Antibody swaps against a DUF7344 domain protein: a design review

Target, a DUF7344 domain-containing protein from Natrialbaceae: MNANPHAEKCDELLQLLCHRHRRQILRFLDTQPTNTATVDELVEHVDSQSGETSLSTEMHHVHLPKLADSGLIEWDSRSETVRYYPEPLCQDMLRTLRSHNAQSTSV
Starting design, an antibody Fv with heavy chain (HC) and light chain (LC): VH: EVKLQESGPGLVAPSQSLSITCTVSGFSLSSHGVNWVRQPPGKGLEWLGMILSTGRTFYNSALKSRLSISKDNSKSQVFLKMNSLQTDDTARYYCAREIMERNSPYLEYWGQGTSVTVSS VL: DIELTQSPASLAVSLGQRATISCRASKSVTRGDKNTMFWYQQKPGQPPKLLIYLNDKKASGVPDRFWGSGSGTDFTLNIHPVEEEDAATYYCQHLDGVHRTFGAGTKLEIK

Modelled complex:
Amino acid sequence: MNANPHAEKCDELLQLLCHRHRRQILRFLDTQPTNTATVDELVEHVDSQSGETSLSTEMHHVHLPKLADSGLIEWDSRSETVRYYPEPLCQDMLRTLRSHNAQSTSV
Amino acid sequence: EVKLQESGPGLVAPSQSLSITCTVSGFSLSSHGVNWVRQPPGKGLEWLGMILSTGRTFYNSALKSRLSISKDNSKSQVFLKMNSLQTDDTARYYCAREIMERNSPYLEYWGQGTSVTVSS
Amino acid sequence: DIELTQSPASLAVSLGQRATISCRASKSVTRGDKNTMFWYQQKPGQPPKLLIYLNDKKASGVPDRFWGSGSGTDFTLNIHPVEEEDAATYYCQHLDGVHRTFGAGTKLEIK
């Protein structure tokens, strides 16, 4: 019964952040003045990064539900607006993964 | 129709704990978060914290050591607890819900507030 | 760690005249071309009501006689022409992530 809360949170965040599209969503939201964006803005941003054609379907059925269930975002279905609620460990992981990607492109 | 209603003890002695209940209707606590704001008599508004639909909480940093927000989704209730009350904690306490209109989160739905007096 | 300073603390304005309420932030609240400044109206015995969001946008149902202006650290709420129903206290509010900071309020009285 003695779960390690930090280890459980790490596991949850690693599962969420393993997909590049979810990382792109959170990073984009983090740059916005109120940490909000519409689903259309998220699709446009992520699409410009990846070039994939089925993203809107994945956004609605996979990525936004997973991020919302974790409490990293809230998703208002009426306005189709998403708000990001930053979490220190999540921010640390996103920063580390961005730095690693920059290093890999230099090699 | 979205409604929020606060209920609290009215009068509390210094050094005791405050407990206030926000009962909501017209929306689900599994879908929306709730904010707490207080207002001392004749003074301005002070944001205390919030709880998200998932139960994740955020607090005013100056009060964080004394505050606890929790909820019961099945009862449509959000709970504010504040420890170690002092007389300057005398205020009207509100619960409120955000909306996101045109990419801007603001507090649209407010309860009427409940008055709490901290006095010997 | 942002502080909001409102001035004046109170003012009395005749019907039809202009009321100007100032809010100064201790640090810039401008991000890109947006200002994360909000204005609330609170009438006696009532909870606050949003008037202005993102400094220059009106909430639903807010009359055109209300408008916000400013950027960076200096913001104003303007009311012209002032009506009897505008007697209230007005609060500026900054949003930083999830954290909200309110000004101390400005009480408007109608002569």
């Amino acid at each position: 019964m003695n779960a390690n809360p930090h280890a459980e949170k790490c596991d949850e965040l690693l599962q969420l952040l393993c997909h590049r599209h979810r990382r792109q969503i959170l990073r984009f939201l983090d740059t916005q003045p109120t940490n909000t964006a519409t689903v259309d803005e998220l699709v446009e941003h992520v699409d410009s990064q990846s070039g994939e054609t089925s993203l809107s379907t994945e956004m609605h059925h996979v990525h936004l539900p997973k991020l919302a269930d974790s409490g990293l975002i809230e998703w208002d279905s009426r306005s189709e607006t998403v708000r990001y609620y930053p979490e220190p460990l999540c921010q640390d992981m996103l920063r580390t993964l961005r730095s690693h990607n920059a290093q890999s492109t230099s090699v | 129709e979205v409604k929020l209603q606060e209920s609290g003890p009215g009068l509390v002695a210094p050094s005791q704990s405050l407990s206030i209940t926000c009962t909501v209707s017209g929306f689900s606590l599994s879908s929306h978060g709730v904010n707490w704001v207080r207002q001392p008599p004749g003074k301005g508004l002070e944001w205390l914290g919030m709880i998200l639909s998932t139960g994740r909480t955020f607090y005013n940093s100056a009060l964080k050591s004394r505050l606890s927000i929790s909820k019961d989704n099945s009862k449509s209730q959000v709970f504010l607890k504040m420890n170690s009350l002092q007389t300057d904690d005398t205020a009207r306490y509100y619960c409120a819900r955000e909306i996101m209109e045109r990419n801007s989160p603001y507090l649209e739905y407010w309860g009427q507030g409940t008055s709490v007096t901290v006095s010997s | 760690d942002i502080e909001l300073t409102q001035s004046p603390a109170s003012l009395a304005v005749s019907l039809g005249q202009r009321a100007t309420i100032s809010c100064r932030a201790s640090k810039s609240v401008t991000r890109g071309d947006k200002n994360t400044m909000f204005w609330y109206q609170q009438k006696p015995g009532q909870p606050p009501k949003l008037l202005i969001y993102l400094n220059d946008k009106k909430a639903s149902g807010v009359p055109d006689r209300f408008w916000g202006s400013g950027s960076g650290t200096d913001f104003t709420l303007n009311i012209h022409p002032v009506e009897e129903e505008d007697a209230a206290t007005y609060y500026c509010q900054h949003l930083d992530g999830v954290h909200r900071t309110f000004g101390a309020g400005t009480k408007l009285e109608i002569k």

Structures and binding outcomes alike are computed from modelled complexes; nothing here has been measured. Residues are numbered sequentially along each chain, not by an antibody scheme.

The first variant is HC N103F, in CDR-H3. In the starting design, N103 makes backbone H-bonds to the target's T34 and T36, and its side chain H-bonds to the target's E41. The swap is expected to hurt, so the starting design remains the running best. F103 keeps both backbone H-bonds and lies against T36, A37 and E41, but the side-chain H-bond is gone. A likely reason is that a large aromatic group suits this partly polar spot less well than a compact polar one.

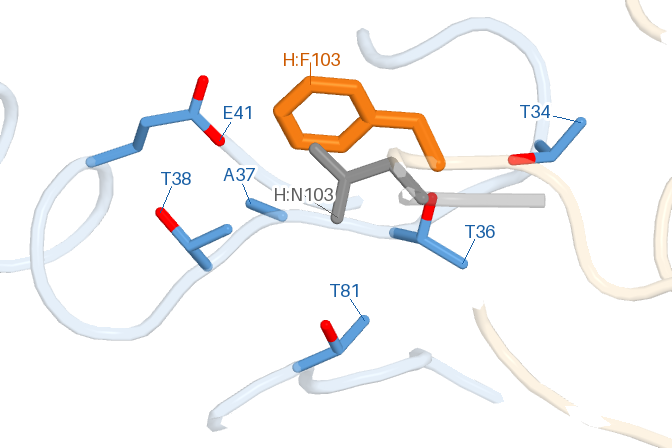
HC N103F, with the old side chain in gray, the new one in orange and target residues including T34, T36, A37 and E41 in blue. Only one of the repeated predictions is pictured each time, with dashes for its possible hydrogen bonds; the description keeps to bonds found in a majority of the models.

Next come two CDR-H3 swaps together, HC M100Y and HC P105Q. M100 touches the target's T81 and R83 and makes a backbone H-bond to S79, while P105 rests against T34, T36 and R83. The pair is computed to be strongly unfavorable, and neither swap is kept. The model does not place either new side chain with confidence, so there are no new contacts to interpret. Both replacements are more polar than the residues they displace, which may weaken a largely nonpolar patch, but the two effects cannot be separated.

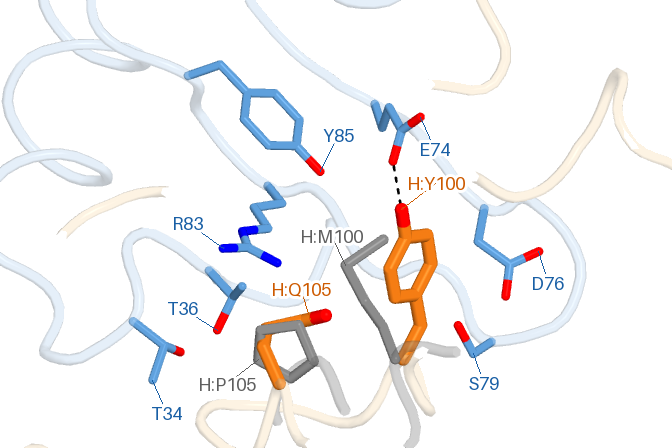
HC M100Y and HC P105Q, shown with target residues including T34, T36, S79 and R83.

LC L95M is a conservative swap in CDR-L3. L95 sits against the target's T34, a loop residue. The variant ranks lower than the running best, which stays unchanged. M95 still touches T34, so the listed contacts do not explain the drop.

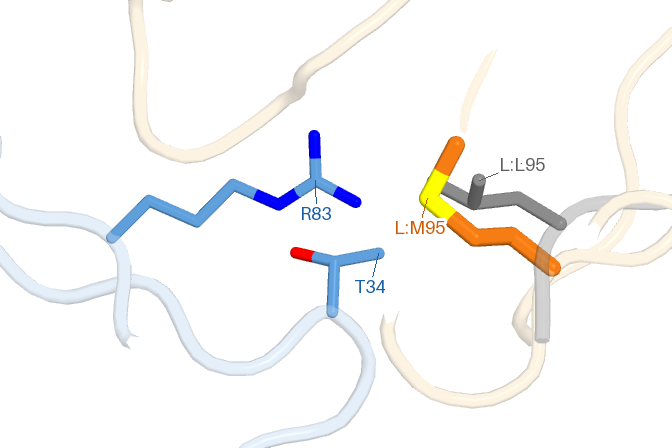
LC L95M, shown with target residues T34 and R83.

In CDR-L1, LC T36V replaces a small polar side chain with a nonpolar one of similar size. T36 lies on the target's P33, in the loop that leads into a strand. This variant is expected to be a stronger binder, and V36 is carried forward in the new running best. V36 touches the same proline, and HC N103 now also contacts the target's T36 and H-bonds to the backbone of A37. A nonpolar side chain facing a proline is a plausible source of the gain.

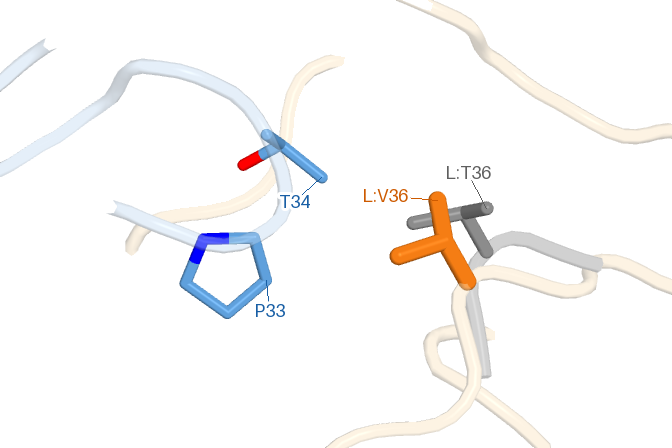
LC T36V, shown with target residues P33 and T34.

HC S53D places a negative charge in CDR-H2. S53 H-bonds to the target's E74 through both its backbone and its side chain. The swap is expected to hurt badly, and S53 stays. D53 holds no lasting contact with the target, HC L52 loses its touch on E74, and HC E98 ends up near E74 with the same charge. Repulsion between the new aspartate and the target's glutamate is the probable cause.

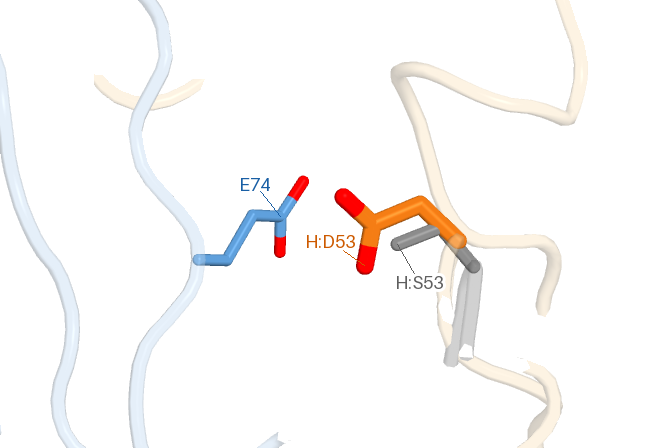
HC S53D, shown with target residue E74.

LC L95Y returns to the CDR-L3 position that touches T34, this time with a larger aromatic residue carrying a hydroxyl. Its computed rank is lower, and the running best stands. Y95 does gain contacts: it touches T34 and R83 and H-bonds to R83. Elsewhere, however, HC S53 loses its side-chain H-bond to E74 and HC N103 loses its contacts with A37. The local gain may not repay those losses.

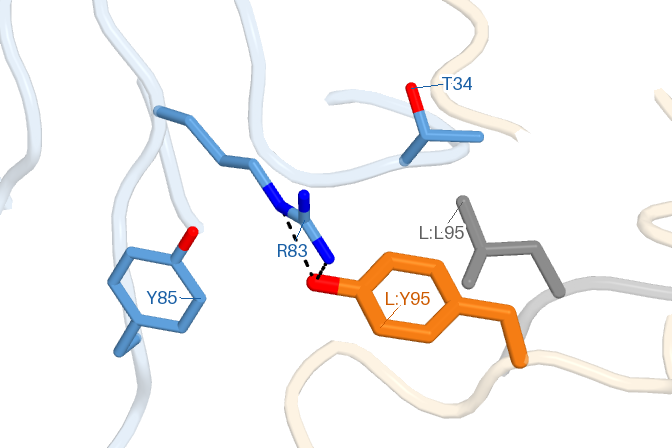
LC L95Y, shown with target residues T34, R83 and Y85.

The next variant joins HC R56K in CDR-H2 with LC L95I in CDR-L3. R56 H-bonds to the backbone of the target's G71, Y85 and P86 and lies along Y85 and E87; L95 touches T34. Together the swaps are computed to be unfavorable, and both are dropped. K56 forms a salt bridge with E87 and touches G71, but the H-bonds to the target's backbone disappear. I95 makes only slight contact with R83. Lysine keeps the positive charge but has fewer H-bonding groups than arginine, which may contribute, though the pairing leaves the blame unassigned.

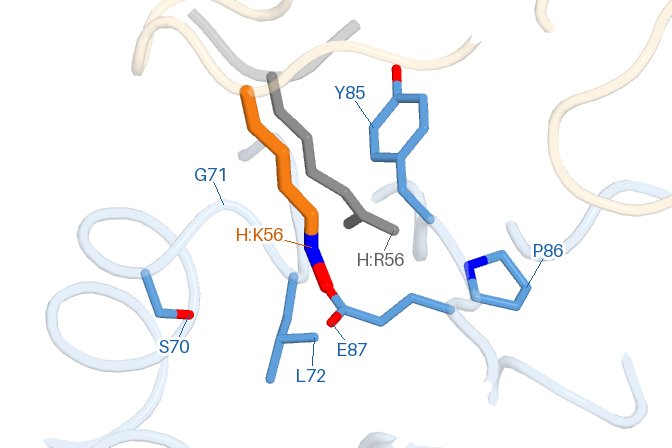
HC R56K, shown with target residues including G71, Y85, P86 and E87.

HC N103G and LC R31K are tried together. N103 makes a backbone H-bond to the target's T36, while its side chain H-bonds to T36, E41 and the backbone of A37. R31, in CDR-L1, H-bonds to the backbone of D30, Q32 and P33 and to N35, and rests on P33. The pair is computed to be neutral, so the running best is unchanged. G103 retains only the backbone H-bond to T36. K31 keeps most of the arginine's contacts and adds a touch on T31. Because lysine preserves the positive charge, it may be a fair stand-in here, and the asparagine side chain may matter less than its many contacts suggest.

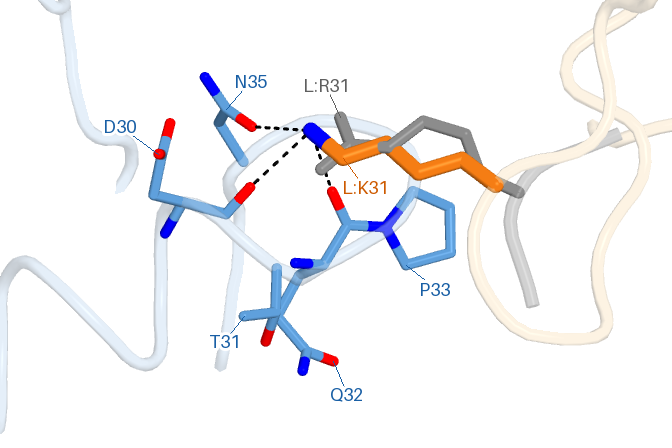
LC R31K, shown with target residues D30, T31, Q32, P33 and N35.

HC H32R changes a CDR-H1 residue that only grazes the target's E74. Its predicted binding is essentially level with the running best, which is retained. R32 forms salt bridges with E74 and D76, and HC G33 gains a backbone H-bond to E74. In exchange, HC S53 loses its side-chain H-bond to E74, and HC N103 loses contacts with T36 and A37. The new charge pairing may simply be offset by what is lost nearby.

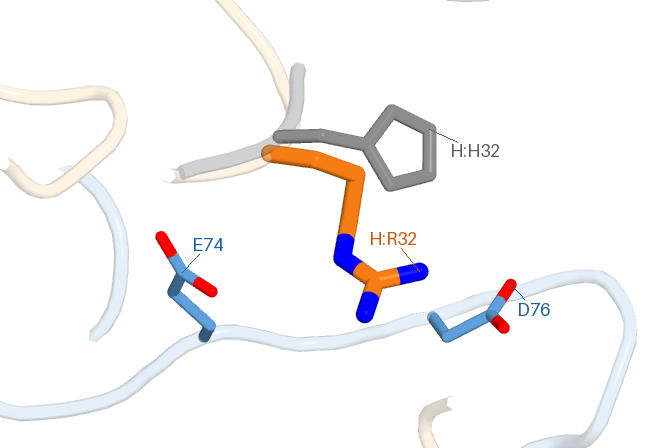
HC H32R, shown with target residues E74 and D76.

Two CDR-H2 swaps follow, HC L52Y and HC T54L. L52 touches the target's E74 and Y85, and T54 lies against G71. This variant is expected to be a much weaker binder, and neither swap is adopted. Y52 appears well engaged, with H-bonds to the backbone of G71 and I73 and contact with G71, I73, E74 and Y85. L54 has only marginal contact with A68, D69 and G71, and HC N103 again loses its contacts with T36 and A37. One possible factor is a bulky nonpolar leucine placed beside the charged D69, but the size of the drop cannot be assigned to either swap.

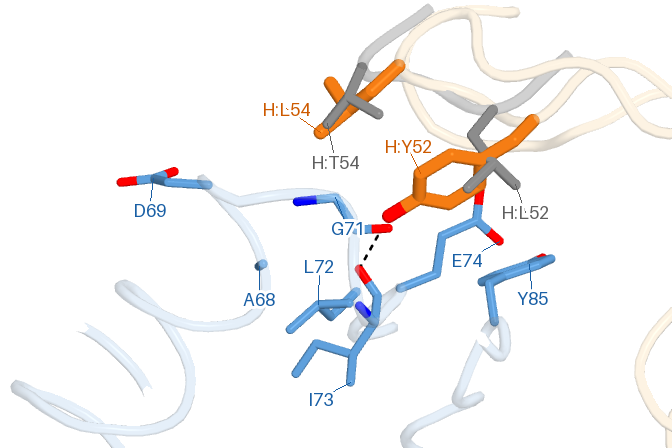
HC L52Y and HC T54L, shown with target residues including D69, G71, I73, E74 and Y85.

HC R56D reverses the charge at the arginine that H-bonds to the backbone of G71, Y85 and P86 and lies along Y85 and E87. The swap is computed to be highly unfavorable, and R56 stays. D56 only brushes S70 and G71, and HC S53 loses its H-bonds to E74. A short, negative side chain cannot replace the reach of arginine, and it probably sits poorly in a region containing the target's E87.

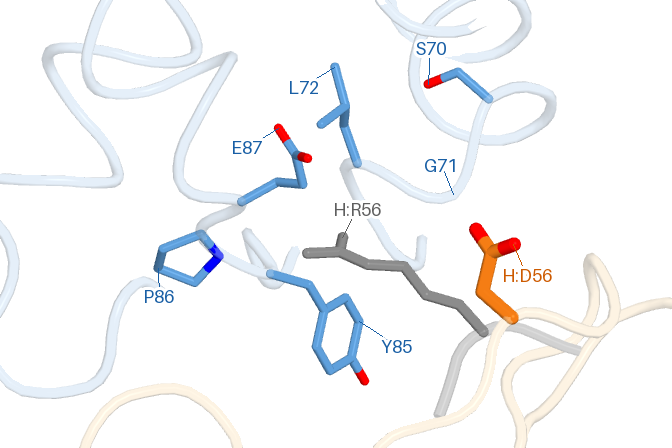
HC R56D, shown with target residues including G71, Y85, P86 and E87.

HC S104T is paired with LC R31K. S104, in CDR-H3, makes slight contact with the target's T34 and T36; R31 holds the same H-bonds around D30, Q32, P33 and N35 as before. The result is predicted to match the running best, and no change is kept. T104 still skims T34, and K31 H-bonds to the backbone of D30 and to N35 while touching T31, Q32 and P33. Both swaps preserve the character of the side chain, which fits a flat outcome.

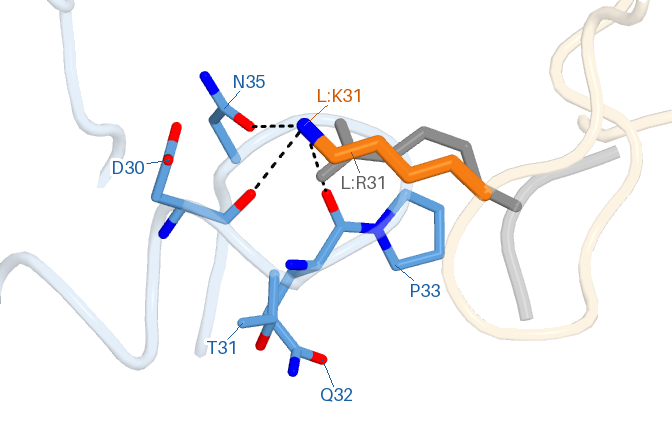
LC R31K in the variant that also carries HC S104T, shown with target residues D30, T31, Q32, P33 and N35.

HC F58P in CDR-H2 comes with HC R97P in CDR-H3. F58 rests on the target's Y85, whereas R97 has no lasting contact with the target. The pair ranks lower, and both original residues remain. Neither proline makes a stable contact; HC M100 gains some, but HC R56 loses its H-bond to the backbone of G71. Losing a nonpolar partner for Y85 may be part of the cost, although R97P could also contribute.

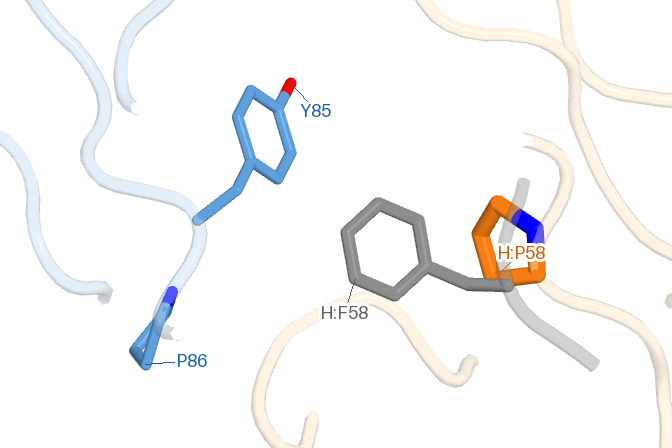
HC F58P, shown with target residues Y85 and P86.

HC T54K and HC F58I are both in CDR-H2. T54 touches the target's G71, and F58 lies on Y85. The combination is expected to help, and K54 and I58 both join the running best. K54 forms a salt bridge with the target's D69, while I58 keeps contact with Y85. HC E98 also gains an H-bond to Y85. Opposite charges at K54 and D69 offer a reasonable explanation, but the share owed to each swap is unknown.

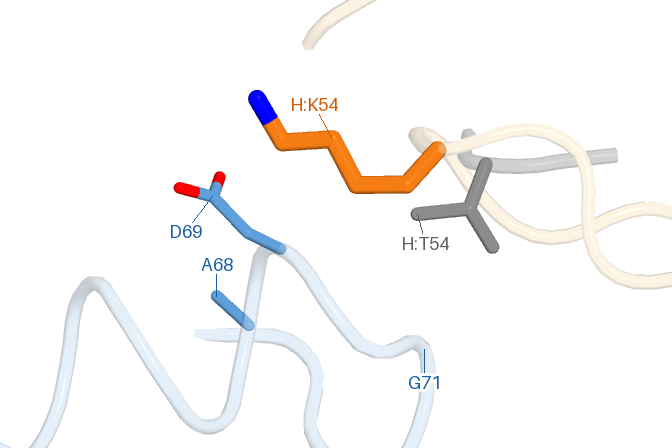
HC T54K, shown with target residues A68, D69 and G71.

HC L52T and HC M100L are made on that updated design. L52 touches E74 and Y85; M100 touches E74, D76, T81 and R83. The variant is computed to be unfavorable, and the running best holds. T52 keeps Y85 but not E74, and L100 keeps D76, T81 and R83 while adding a backbone H-bond to S79. HC R56 loses its contacts with G71, and I58 loses Y85. Threonine's smaller, more polar side chain may give less nonpolar cover, but the two swaps are not separated.

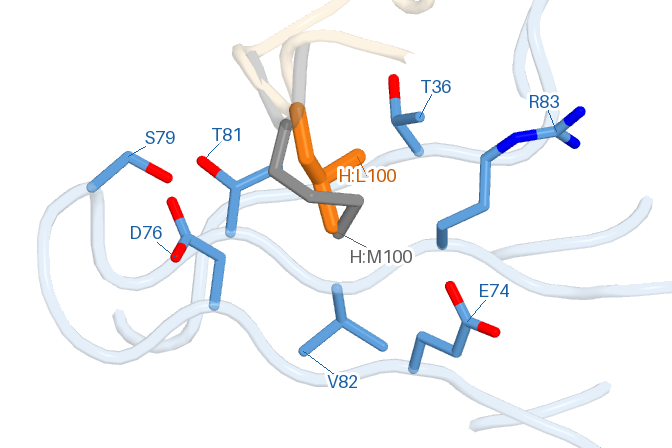
HC M100L, shown with target residues including E74, D76, S79, T81 and R83.

The last variant combines HC L52V with LC R31Y. L52 again covers E74 and Y85, and R31 H-bonds to the backbone of D30 and Q32 and to N35 while resting on P33. It is expected to be a weaker binder, so neither swap is kept. V52 touches G71, E74 and Y85, but Y31 retains only P33. The lost H-bonds and positive charge at LC 31 are a plausible cause, with some contribution from L52V still possible.

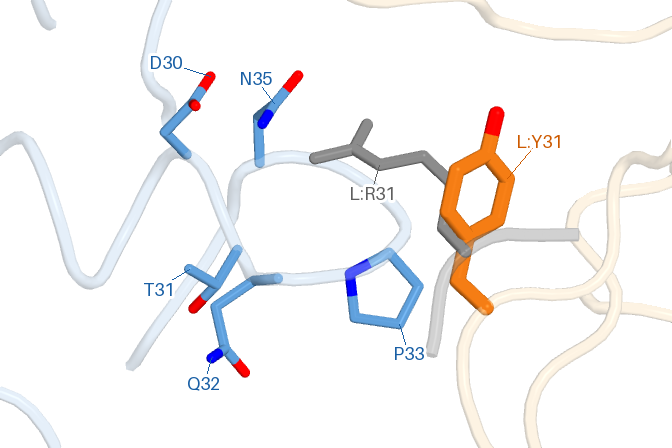
LC R31Y, shown with target residues D30, T31, Q32, P33 and N35.

The overall best is the starting design plus LC T36V, HC T54K and HC F58I: VH: EVKLQESGPGLVAPSQSLSITCTVSGFSLSSHGVNWVRQPPGKGLEWLGMILSKGRTIYNSALKSRLSISKDNSKSQVFLKMNSLQTDDTARYYCAREIMERNSPYLEYWGQGTSVTVSS VL: DIELTQSPASLAVSLGQRATISCRASKSVTRGDKNVMFWYQQKPGQPPKLLIYLNDKKASGVPDRFWGSGSGTDFTLNIHPVEEEDAATYYCQHLDGVHRTFGAGTKLEIK

It ranks far higher than the starting design, and its modelled interface is confident.

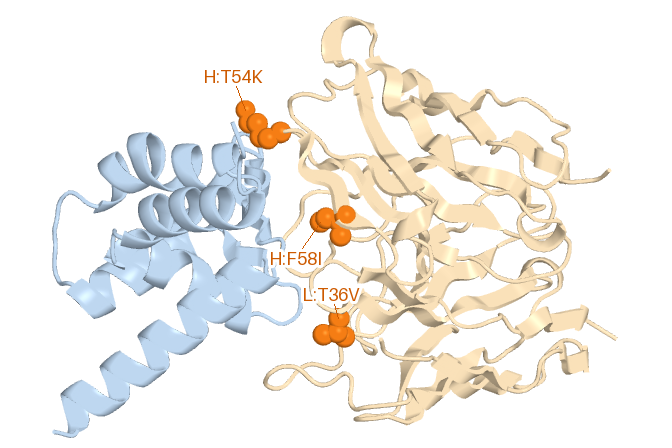
The whole final complex, with the target in pale blue, the binder in pale orange and the side chains changed from the start as orange spheres.

For this target, the predictions favor a CDR-H2 that is partly nonpolar and partly positive. HC R56 is the clearest anchor: its side chain reaches the backbone of G71, Y85 and P86, aspartate is strongly disfavored, and lysine did not do well in a paired test. HC S53 should stay small and uncharged beside E74. HC 54 appears to suit lysine, facing D69, and HC 58 a nonpolar side chain on Y85, though those two gains came together. Leucine at HC 52 remains the safest choice, since tyrosine, threonine and valine all appeared in weaker variants, each with a second swap.

In CDR-H3, the predictions favor keeping M100 and P105 on the patch around T36, T81 and R83, with the caveat that they were changed only in pairs. HC 103 tolerates glycine in a paired test but not phenylalanine, so bulk there looks riskier than losing the side chain.

On the light chain, valine at 36 suits P33, and a positive residue at 31 suits the stretch from D30 to N35. L95 is best left alone: methionine and tyrosine are each unfavorable, and isoleucine fared poorly in company. LC R100 sits near the target's R83 with the same charge and remains untested. Above all, avoid negative charge near E74 and E87, and do not count new contacts as gains until losses elsewhere have been checked.